# A nanobody against UPF0738 protein BkAM31D_17295

The target is UPF0738 protein BkAM31D_17295, from Bacillaceae.

Target sequence: MKKLMVNKMTEEQDFLKAHLNEEINLELANSLKAGSRMLVDSDGLAFIYILENDTAFYYVTFEQSTWPYLKKLLVTNKSLILDLGNEKSIELTSMFEELTFLTENIDGNSNYGEVMEKAVKEVFN

Starting nanobody, numbered sequentially rather than by an antibody scheme: ELQLVESGGGLVQAGGSLTVSCAASGFILGSHLMGWSRQAPGKERELVAGIDIFGRTYYADTVKGRFTISRDNAKNTLYLQMNSLKPEDTAMYYCARIVFTDDSPDGVRMYWGQGTQVTVSG

Structure prediction before any mutation:
Amino acid sequence: MKKLMVNKMTEEQDFLKAHLNEEINLELANSLKAGSRMLVDSDGLAFIYILENDTAFYYVTFEQSTWPYLKKLLVTNKSLILDLGNEKSIELTSMFEELTFLTENIDGNSNYGEVMEKAVKEVFN
Amino acid sequence: ELQLVESGGGLVQAGGSLTVSCAASGFILGSHLMGWSRQAPGKERELVAGIDIFGRTYYADTVKGRFTISRDNAKNTLYLQMNSLKPEDTAMYYCARIVFTDDSPDGVRMYWGQGTQVTVSG
């Protein structure tokens, strides 16, 4: 399982928190670190944050339902903490810079299609 | 039809360098998330490098600082420059188009070429 779906996001006093739809096993959770790079899944209307370990990449997926909280990250510049379950968490470093780059550069890019461009403008612009 | 053709593999001494390349046809390479995977004998295939449509890259820890992924959009060609090669880098290297999808149990599907063999001897 390489794709890790964010179930919900919450705003805390000093940070934003993201929760996965399923806990991942503790050995995997302990092996993961932030990759500090985001990608776009235009077909799934999602932003992807890369986690990595010695053997693989894992793709934390922020579908449209989470985007109001991603907008809040851009407005507040709060850190984003990913809850992996089992009292393990990871700060998703560089989220502000990566998400700023992606949301600013999707407009006018034909590779993302009109659906993705419109969806991004509706929330982030 | 979509095709990925890898080339440039060969035998190289440990500590040496090699560049492999991948010619894409049937699609515009620079419009997709692309990567290089490798498979050593008896091991699972692993993605070692990726490059997005903006040219931004990411690497597996095992190759960071030694490997560089790049592309030439005019030639529709993907490259992997491999420096400081080690015997454990010996593998079949595959060019991959990476797609996020609900149709795969992993949520990710990769389309591969036939691969090019890289053998690193000490």

Every structure and outcome here is a computed view of the interface, not a laboratory measurement.

## CDR2 and CDR3 against the target's helices and strands

The first variant swaps binder Ile53 to Pro and Thr101 to Ser. Ile53, in CDR2, rests against target Asn111 and Tyr112, while Thr101, in CDR3, only grazes target Lys3. Predicted binding deteriorates sharply versus the start, which remains the working design. No reliable bound arrangement emerges. Proline restricts the backbone and may distort CDR2, though the serine could contribute.

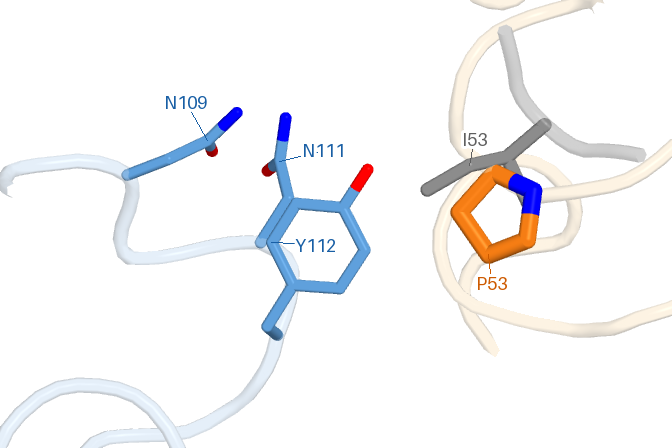
Ile53 to Pro near target Asn111 and Tyr112, with the old side chain gray, the new one orange and target residues blue. Here and below, any dashes link polar atoms that lie close in one sampled model; the text follows the consensus of the predictions, so the two can differ.

Next come Arg56 to Ser and Tyr58 to Ile, both in CDR2. Arg56 forms a salt bridge with target Glu98, hydrogen-bonds to the Met38 backbone and lies against Phe101 and the like-charged Arg37. Tyr58 covers target Leu39, Ile50 and Phe57. Were the binder to take on both swaps, the expected result would be a large loss of binding. The model cannot place this variant with confidence, plausibly because serine cannot reach Glu98 and isoleucine covers less of the hydrophobic strands.

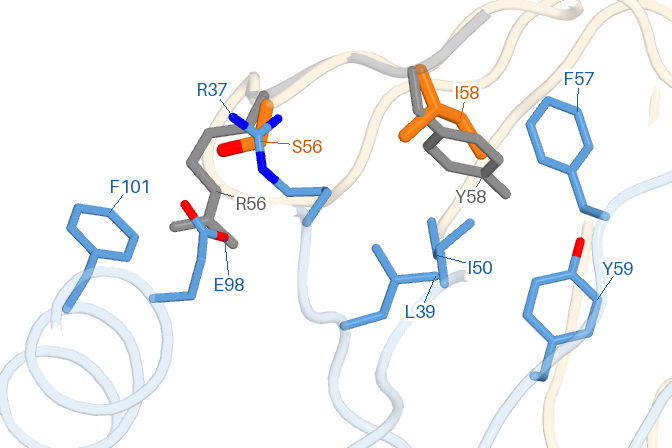
Arg56 to Ser and Tyr58 to Ile, overlaid on the earlier pose, near target Arg37, Leu39, Phe57 and Glu98.

In CDR3, binder Phe100 sits against target Leu39, Asp41, Ile48 and Tyr59. If Phe100 to Tyr is applied, predicted binding goes down steeply, and no dependable pose remains. The only addition is a hydroxyl, so the site probably lacks either room for it or a partner to repay its loss of water.

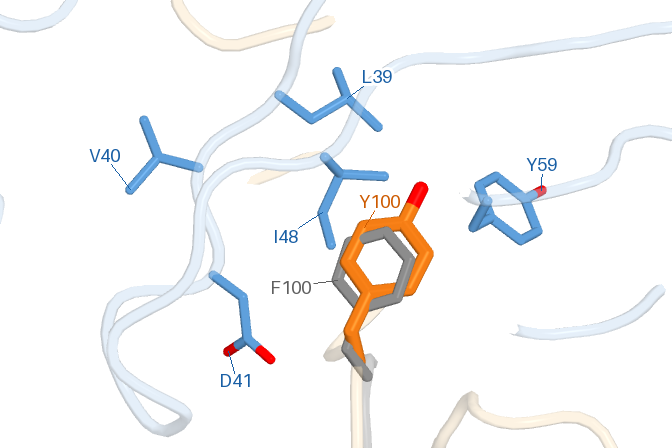
Phe100 to Tyr among target Leu39, Asp41, Ile48 and Tyr59.

Tyr58 to Phe removes a hydroxyl from the binder ring lying over target Leu39, Ile50 and Phe57. If this swap goes ahead, the working design is predicted to be outperformed, so Phe58 is carried forward. The ring keeps those partners and also meets target Arg37, although binder Ser31 loses its hydrogen bond to target Asn111. A wholly nonpolar ring likely suits this greasy patch better.

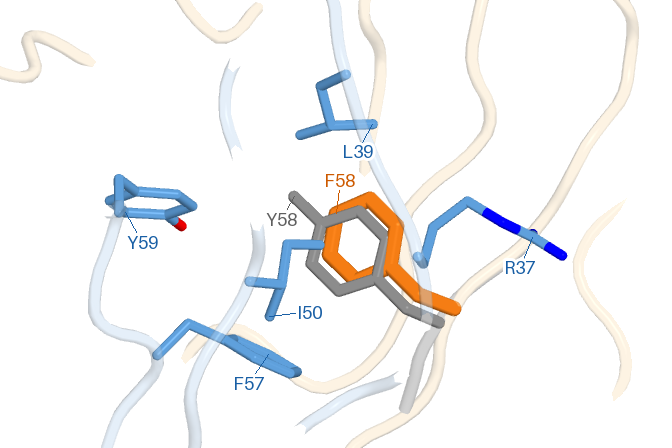
Tyr58 to Phe beside target Arg37, Leu39, Ile50 and Phe57.

Another variant pairs Arg56 to Tyr with Phe100 to Leu. Binder Arg56 still links to target Glu98 and Met38, and Phe100 still lies by target Ile48 and Tyr59. After these swaps, the binder is expected to bind much more loosely. Its placement becomes uncertain. Losing the salt bridge, losing the ring at 100, or both could be responsible.

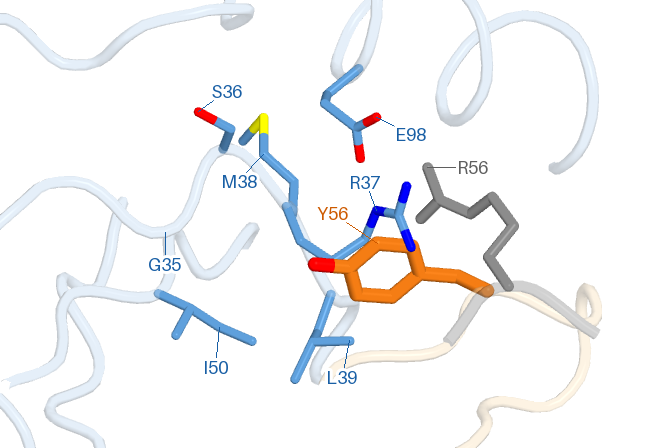
Arg56 to Tyr, overlaid on the earlier pose, near target Arg37, Met38 and Glu98.

## Around target Phe101, Asn111 and Leu39

Phe54 to Ala arrives with Arg109 to Tyr. Binder Phe54, in CDR2, presses against target Phe101, Leu102, Asn105 and Tyr112, whereas Arg109, in CDR3, has no consistent partner. Modelled binding improves over the working design, and both swaps are kept. Ala54 touches only target Phe101, Tyr109 makes no lasting contact, and binder Ser31 regains its hydrogen bond. The contacts do not readily explain the gain. Perhaps the large ring crowds the target's helical surface, but neither swap is tested alone.

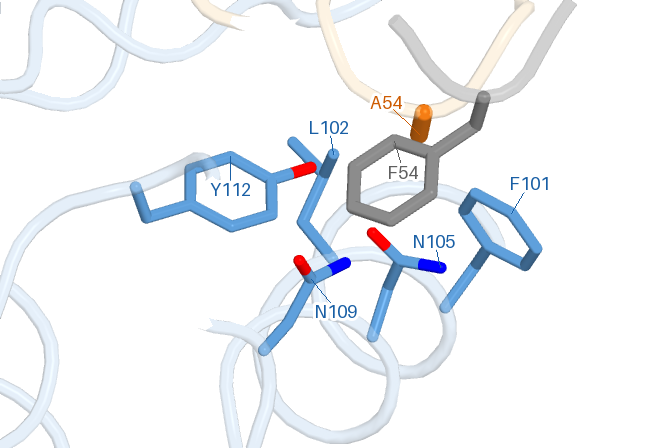
Phe54 to Ala facing target Phe101, Leu102, Asn105 and Tyr112.

Binder Ser31, in CDR1, hydrogen-bonds to target Asn111, while Met110, in CDR3, has no stable contact. Were the binder to take on Ser31 to Arg and Met110 to Glu, the result would be a predicted improvement in binding. Both join the working design. Arg31 leans on Asn111 and Glu110 stays unengaged. Binder Arg56 and Asp106 gain hydrogen bonds to the backbones of target Met38 and Met1, while binder Lys64 loses its salt bridge to target Glu52. The benefit may come from subtly reseated loops, and cannot be assigned to either swap.

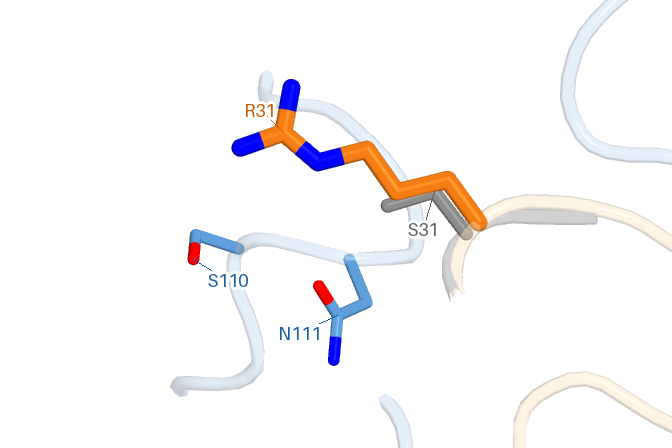
Ser31 to Arg beside target Ser110 and Asn111.

Also in CDR1, Leu33 meets target Leu39. If Leu33 to His is applied, computed binding falls a long way. Histidine still reaches Leu39, but the binder shifts and its Asp106 loses the bond to target Met1. A polar, flat ring is probably a poor substitute in this leucine-to-leucine contact.

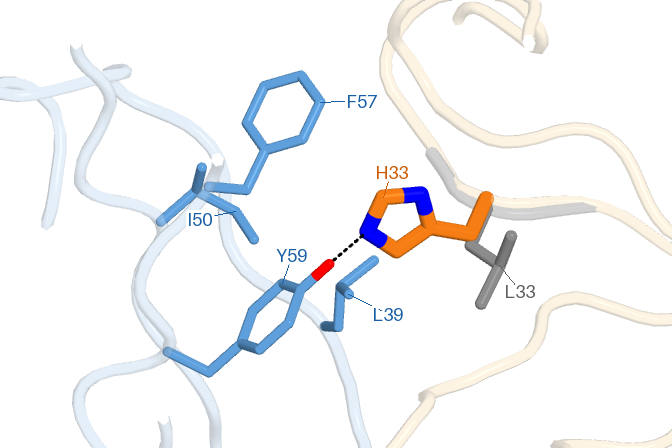
Leu33 to His near target Leu39, with the old binder overlaid on the new pose.

Ile53 to Pro now appears with Asp106 to Asn. Binder Ile53 contacts target Asn111 and Tyr112, and Asp106, in CDR3, bonds to the target's Met1 backbone. If these swaps go ahead, the working design remains by far the better predicted binder. Pro53 keeps only Tyr112, and binder Arg56 loses its bond to target Met38. Asn106 holds Met1 and adds backbone hydrogen bonds with target Lys2 and Lys3, so extra contacts need not mean a better design. Proline, present in both this variant and the first, is the likelier cause.

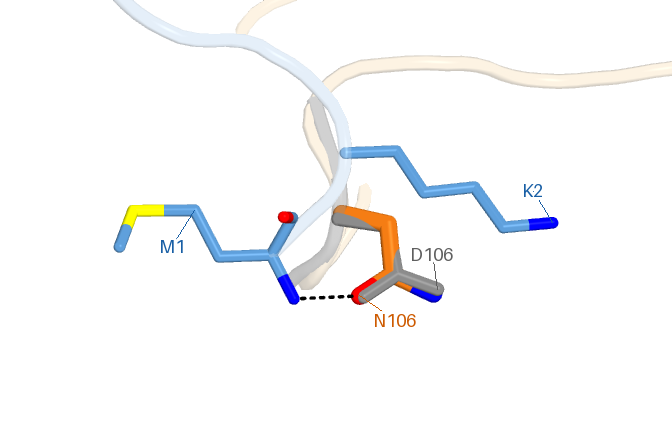
Asp106 to Asn beside target Met1 and Lys2.

Binder Arg31 rests on target Asn111, and Asp52, in CDR2, brushes target Met38 and Leu39. After Arg31 to Ser and Asp52 to Leu, the binder is predicted to hold on far more loosely, with no convincing pose. Serine serves at 31 in earlier working designs, so suspicion falls on Leu52. The aspartate may help shape CDR2, a role its light target contacts would not reveal.

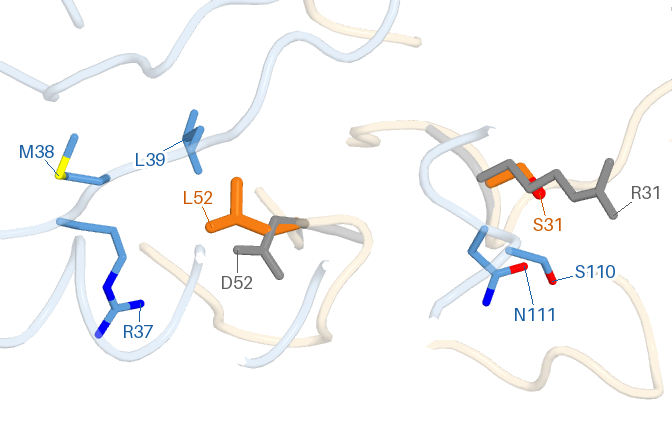
Arg31 to Ser and Asp52 to Leu, overlaid on the earlier pose, near target Met38, Leu39 and Asn111.

## The edges near target Asn111, Glu52 and Met1

Arg31 to Ser is next paired with Tyr59 to Glu. Arg31 lies on target Asn111, and binder Tyr59, in CDR2, skims target Glu52 and Phe57. Predicted binding holds about steady, and the working design stays as it is. Ser31 only grazes Asn111, and Glu59 keeps the same faint contacts. Unless the swaps offset each other, neither old side chain seems essential.

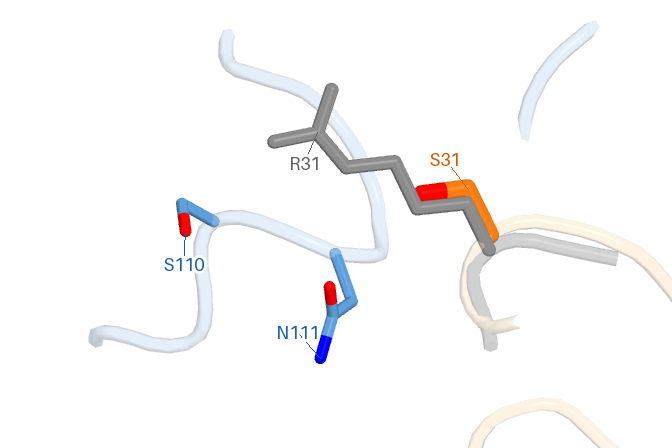
Arg31 to Ser beside target Ser110 and Asn111.

Arg31 to Tyr and Asp106 to Met alter the binder's contacts with target Asn111 and the Met1 backbone, respectively. Were the binder to adopt them, the modelled result would be a severe loss of binding. No trustworthy pose is found. A bulky ring at 31 or the loss of a small polar group at 106 might be to blame.

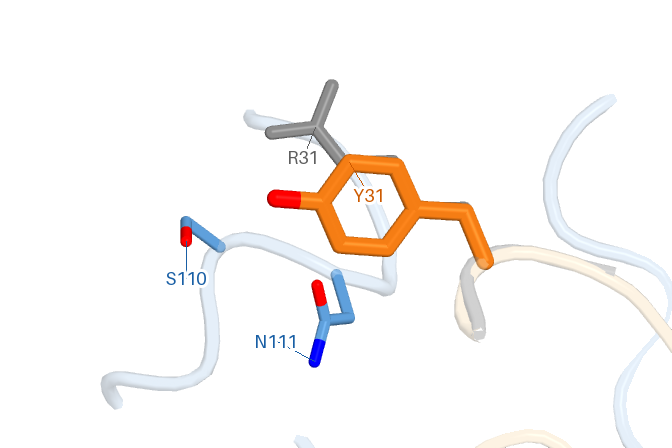
Arg31 to Tyr, overlaid on the earlier pose, near target Ser110 and Asn111.

Binder Tyr59 lightly touches target Glu52 and Phe57, and Asp106 bonds to target Met1. If Tyr59 to Phe and Asp106 to Asn are applied, predicted binding stays roughly flat, and neither is kept. Phe59 behaves like the tyrosine, Asn106 has no persistent partner, and binder Lys64 regains its salt bridge to target Glu52. The Met1 bond appears dispensable, and tolerance of Asn106 strengthens the case against Pro53.

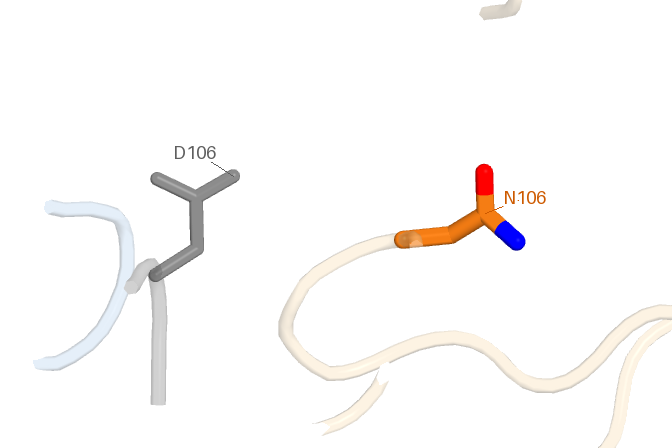
Asp106 to Asn, with the old binder overlaid on the new pose and no target residue close enough to draw.

## The strand face and the patch around target Tyr112

Binder Ala54 touches target Phe101, and Phe58 covers target Leu39, Ile50 and Phe57. If Ala54 to Val and Phe58 to Tyr go ahead, the working design is expected to be much the better binder. The variant finds no secure placement. Restoring the hydroxyl probably undoes the earlier gain, and branched valine may fit awkwardly. Size alone is an unlikely explanation, since the starting design accommodates phenylalanine at 54.

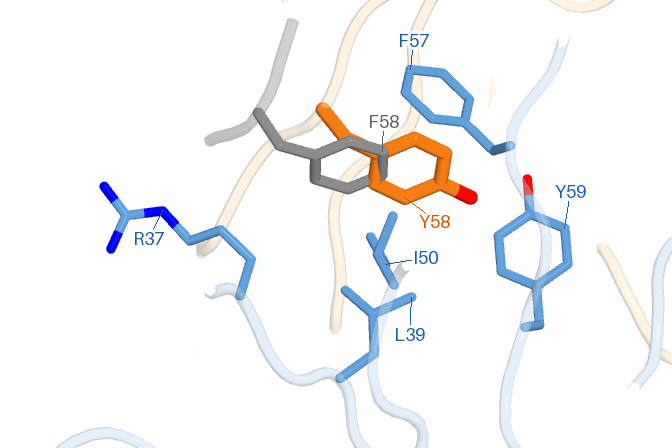
Phe58 to Tyr beside target Leu39, Ile50 and Phe57.

Ile53 to Lys changes only the binder residue lying against target Asn111 and Tyr112. After this swap, the binder is modelled as binding far more weakly. Lys53 retains Tyr112 but loses Asn111, and the pose moves. The site seems to prefer a compact hydrophobic side chain to a long, charged one.

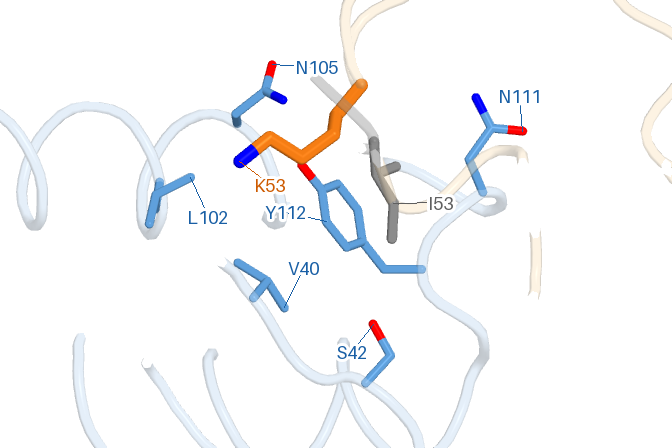
Ile53 to Lys near target Leu102, Asn105, Asn111 and Tyr112.

Val108 to Trp enlarges a CDR3 residue that nestles against target Lys2 and Tyr59. Predicted binding deteriorates versus the working design. Trp108 meets target Lys3 instead, and binder Arg56 and Asp106 lose their hydrogen bonds to the target backbone, although the Lys64 salt bridge returns. The indole is probably too large for valine's place.

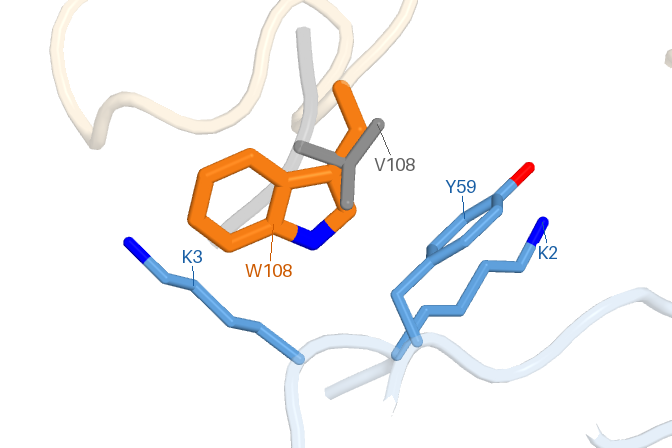
Val108 to Trp among target Lys2, Lys3 and Tyr59.

Binder Arg31 contacts target Asn111, and Phe58 lies across target Leu39, Ile50 and Phe57. Were the binder to take on Arg31 to Tyr and Phe58 to Trp, the result would be a heavy predicted loss of binding. Both new rings keep those partners, but the binder shifts and loses its hydrogen bonds to target Met38 and Met1. Tryptophan may push it out of register, though Tyr31 also features in an earlier large loss.

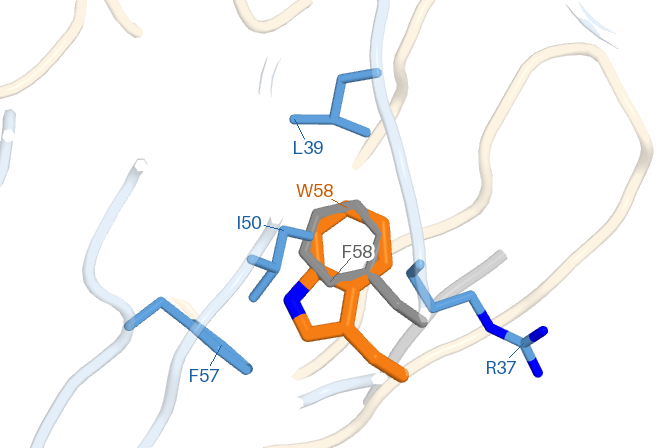
Phe58 to Trp beside target Arg37, Leu39, Ile50 and Phe57.

Binder Tyr59 grazes target Glu52 and Phe57, while Phe100 now rests on Asp41, Ile48 and Tyr59 of the target. If Tyr59 to Asn and Phe100 to Ile are applied to the binder, computed binding goes down. Asn59 stays peripheral. Ile100 keeps target Ile48 and Tyr59 but exchanges Asp41 for Lys3, and the bond to target Met1 disappears. Isoleucine likely fills the ring's space imperfectly, though Asn59 may share the cost.

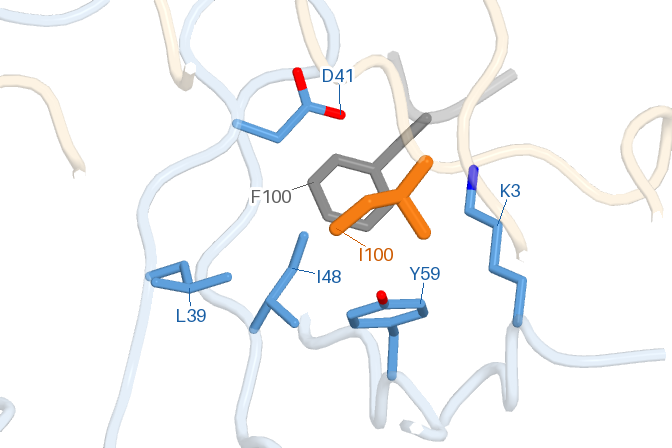
Phe100 to Ile among target Lys3, Asp41, Ile48 and Tyr59.

## The interface as a whole

The best design carries Ser31 to Arg, Phe54 to Ala, Tyr58 to Phe, Arg109 to Tyr and Met110 to Glu. It is predicted to bind far better than the start, with a confidently modelled interface.

Final sequence: ELQLVESGGGLVQAGGSLTVSCAASGFILGRHLMGWSRQAPGKERELVAGIDIAGRTFYADTVKGRFTISRDNAKNTLYLQMNSLKPEDTAMYYCARIVFTDDSPDGVYEYWGQGTQVTVSG

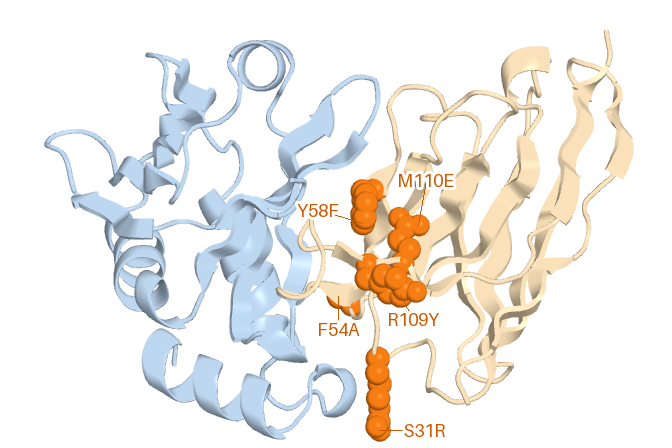
The whole final complex, with the target pale blue, the binder pale orange and side chains that differ from the start as orange spheres.

The predictions favor closely fitted nonpolar side chains on the target's strands: binder Phe58 over Leu39, Ile50 and Phe57, binder Phe100 against Ile48 and Tyr59, and binder Leu33 and Val108 alongside. On the helical side, they favor binder Ile53 against target Asn111 and Tyr112. They also appear to favor Arg56 bridging to target Glu98, although that arginine is only ever replaced alongside another swap.

Binder Ala54, Tyr109, Arg31 and Glu110 earn their places in pairs, so their individual worth is unknown, and position 59 seems tolerant. The changes to avoid are hydroxyls on the rings at 58 and 100, histidine at 33, lysine and probably proline at 53, tryptophan at 108 and perhaps at 58, and probably leucine in place of Asp52.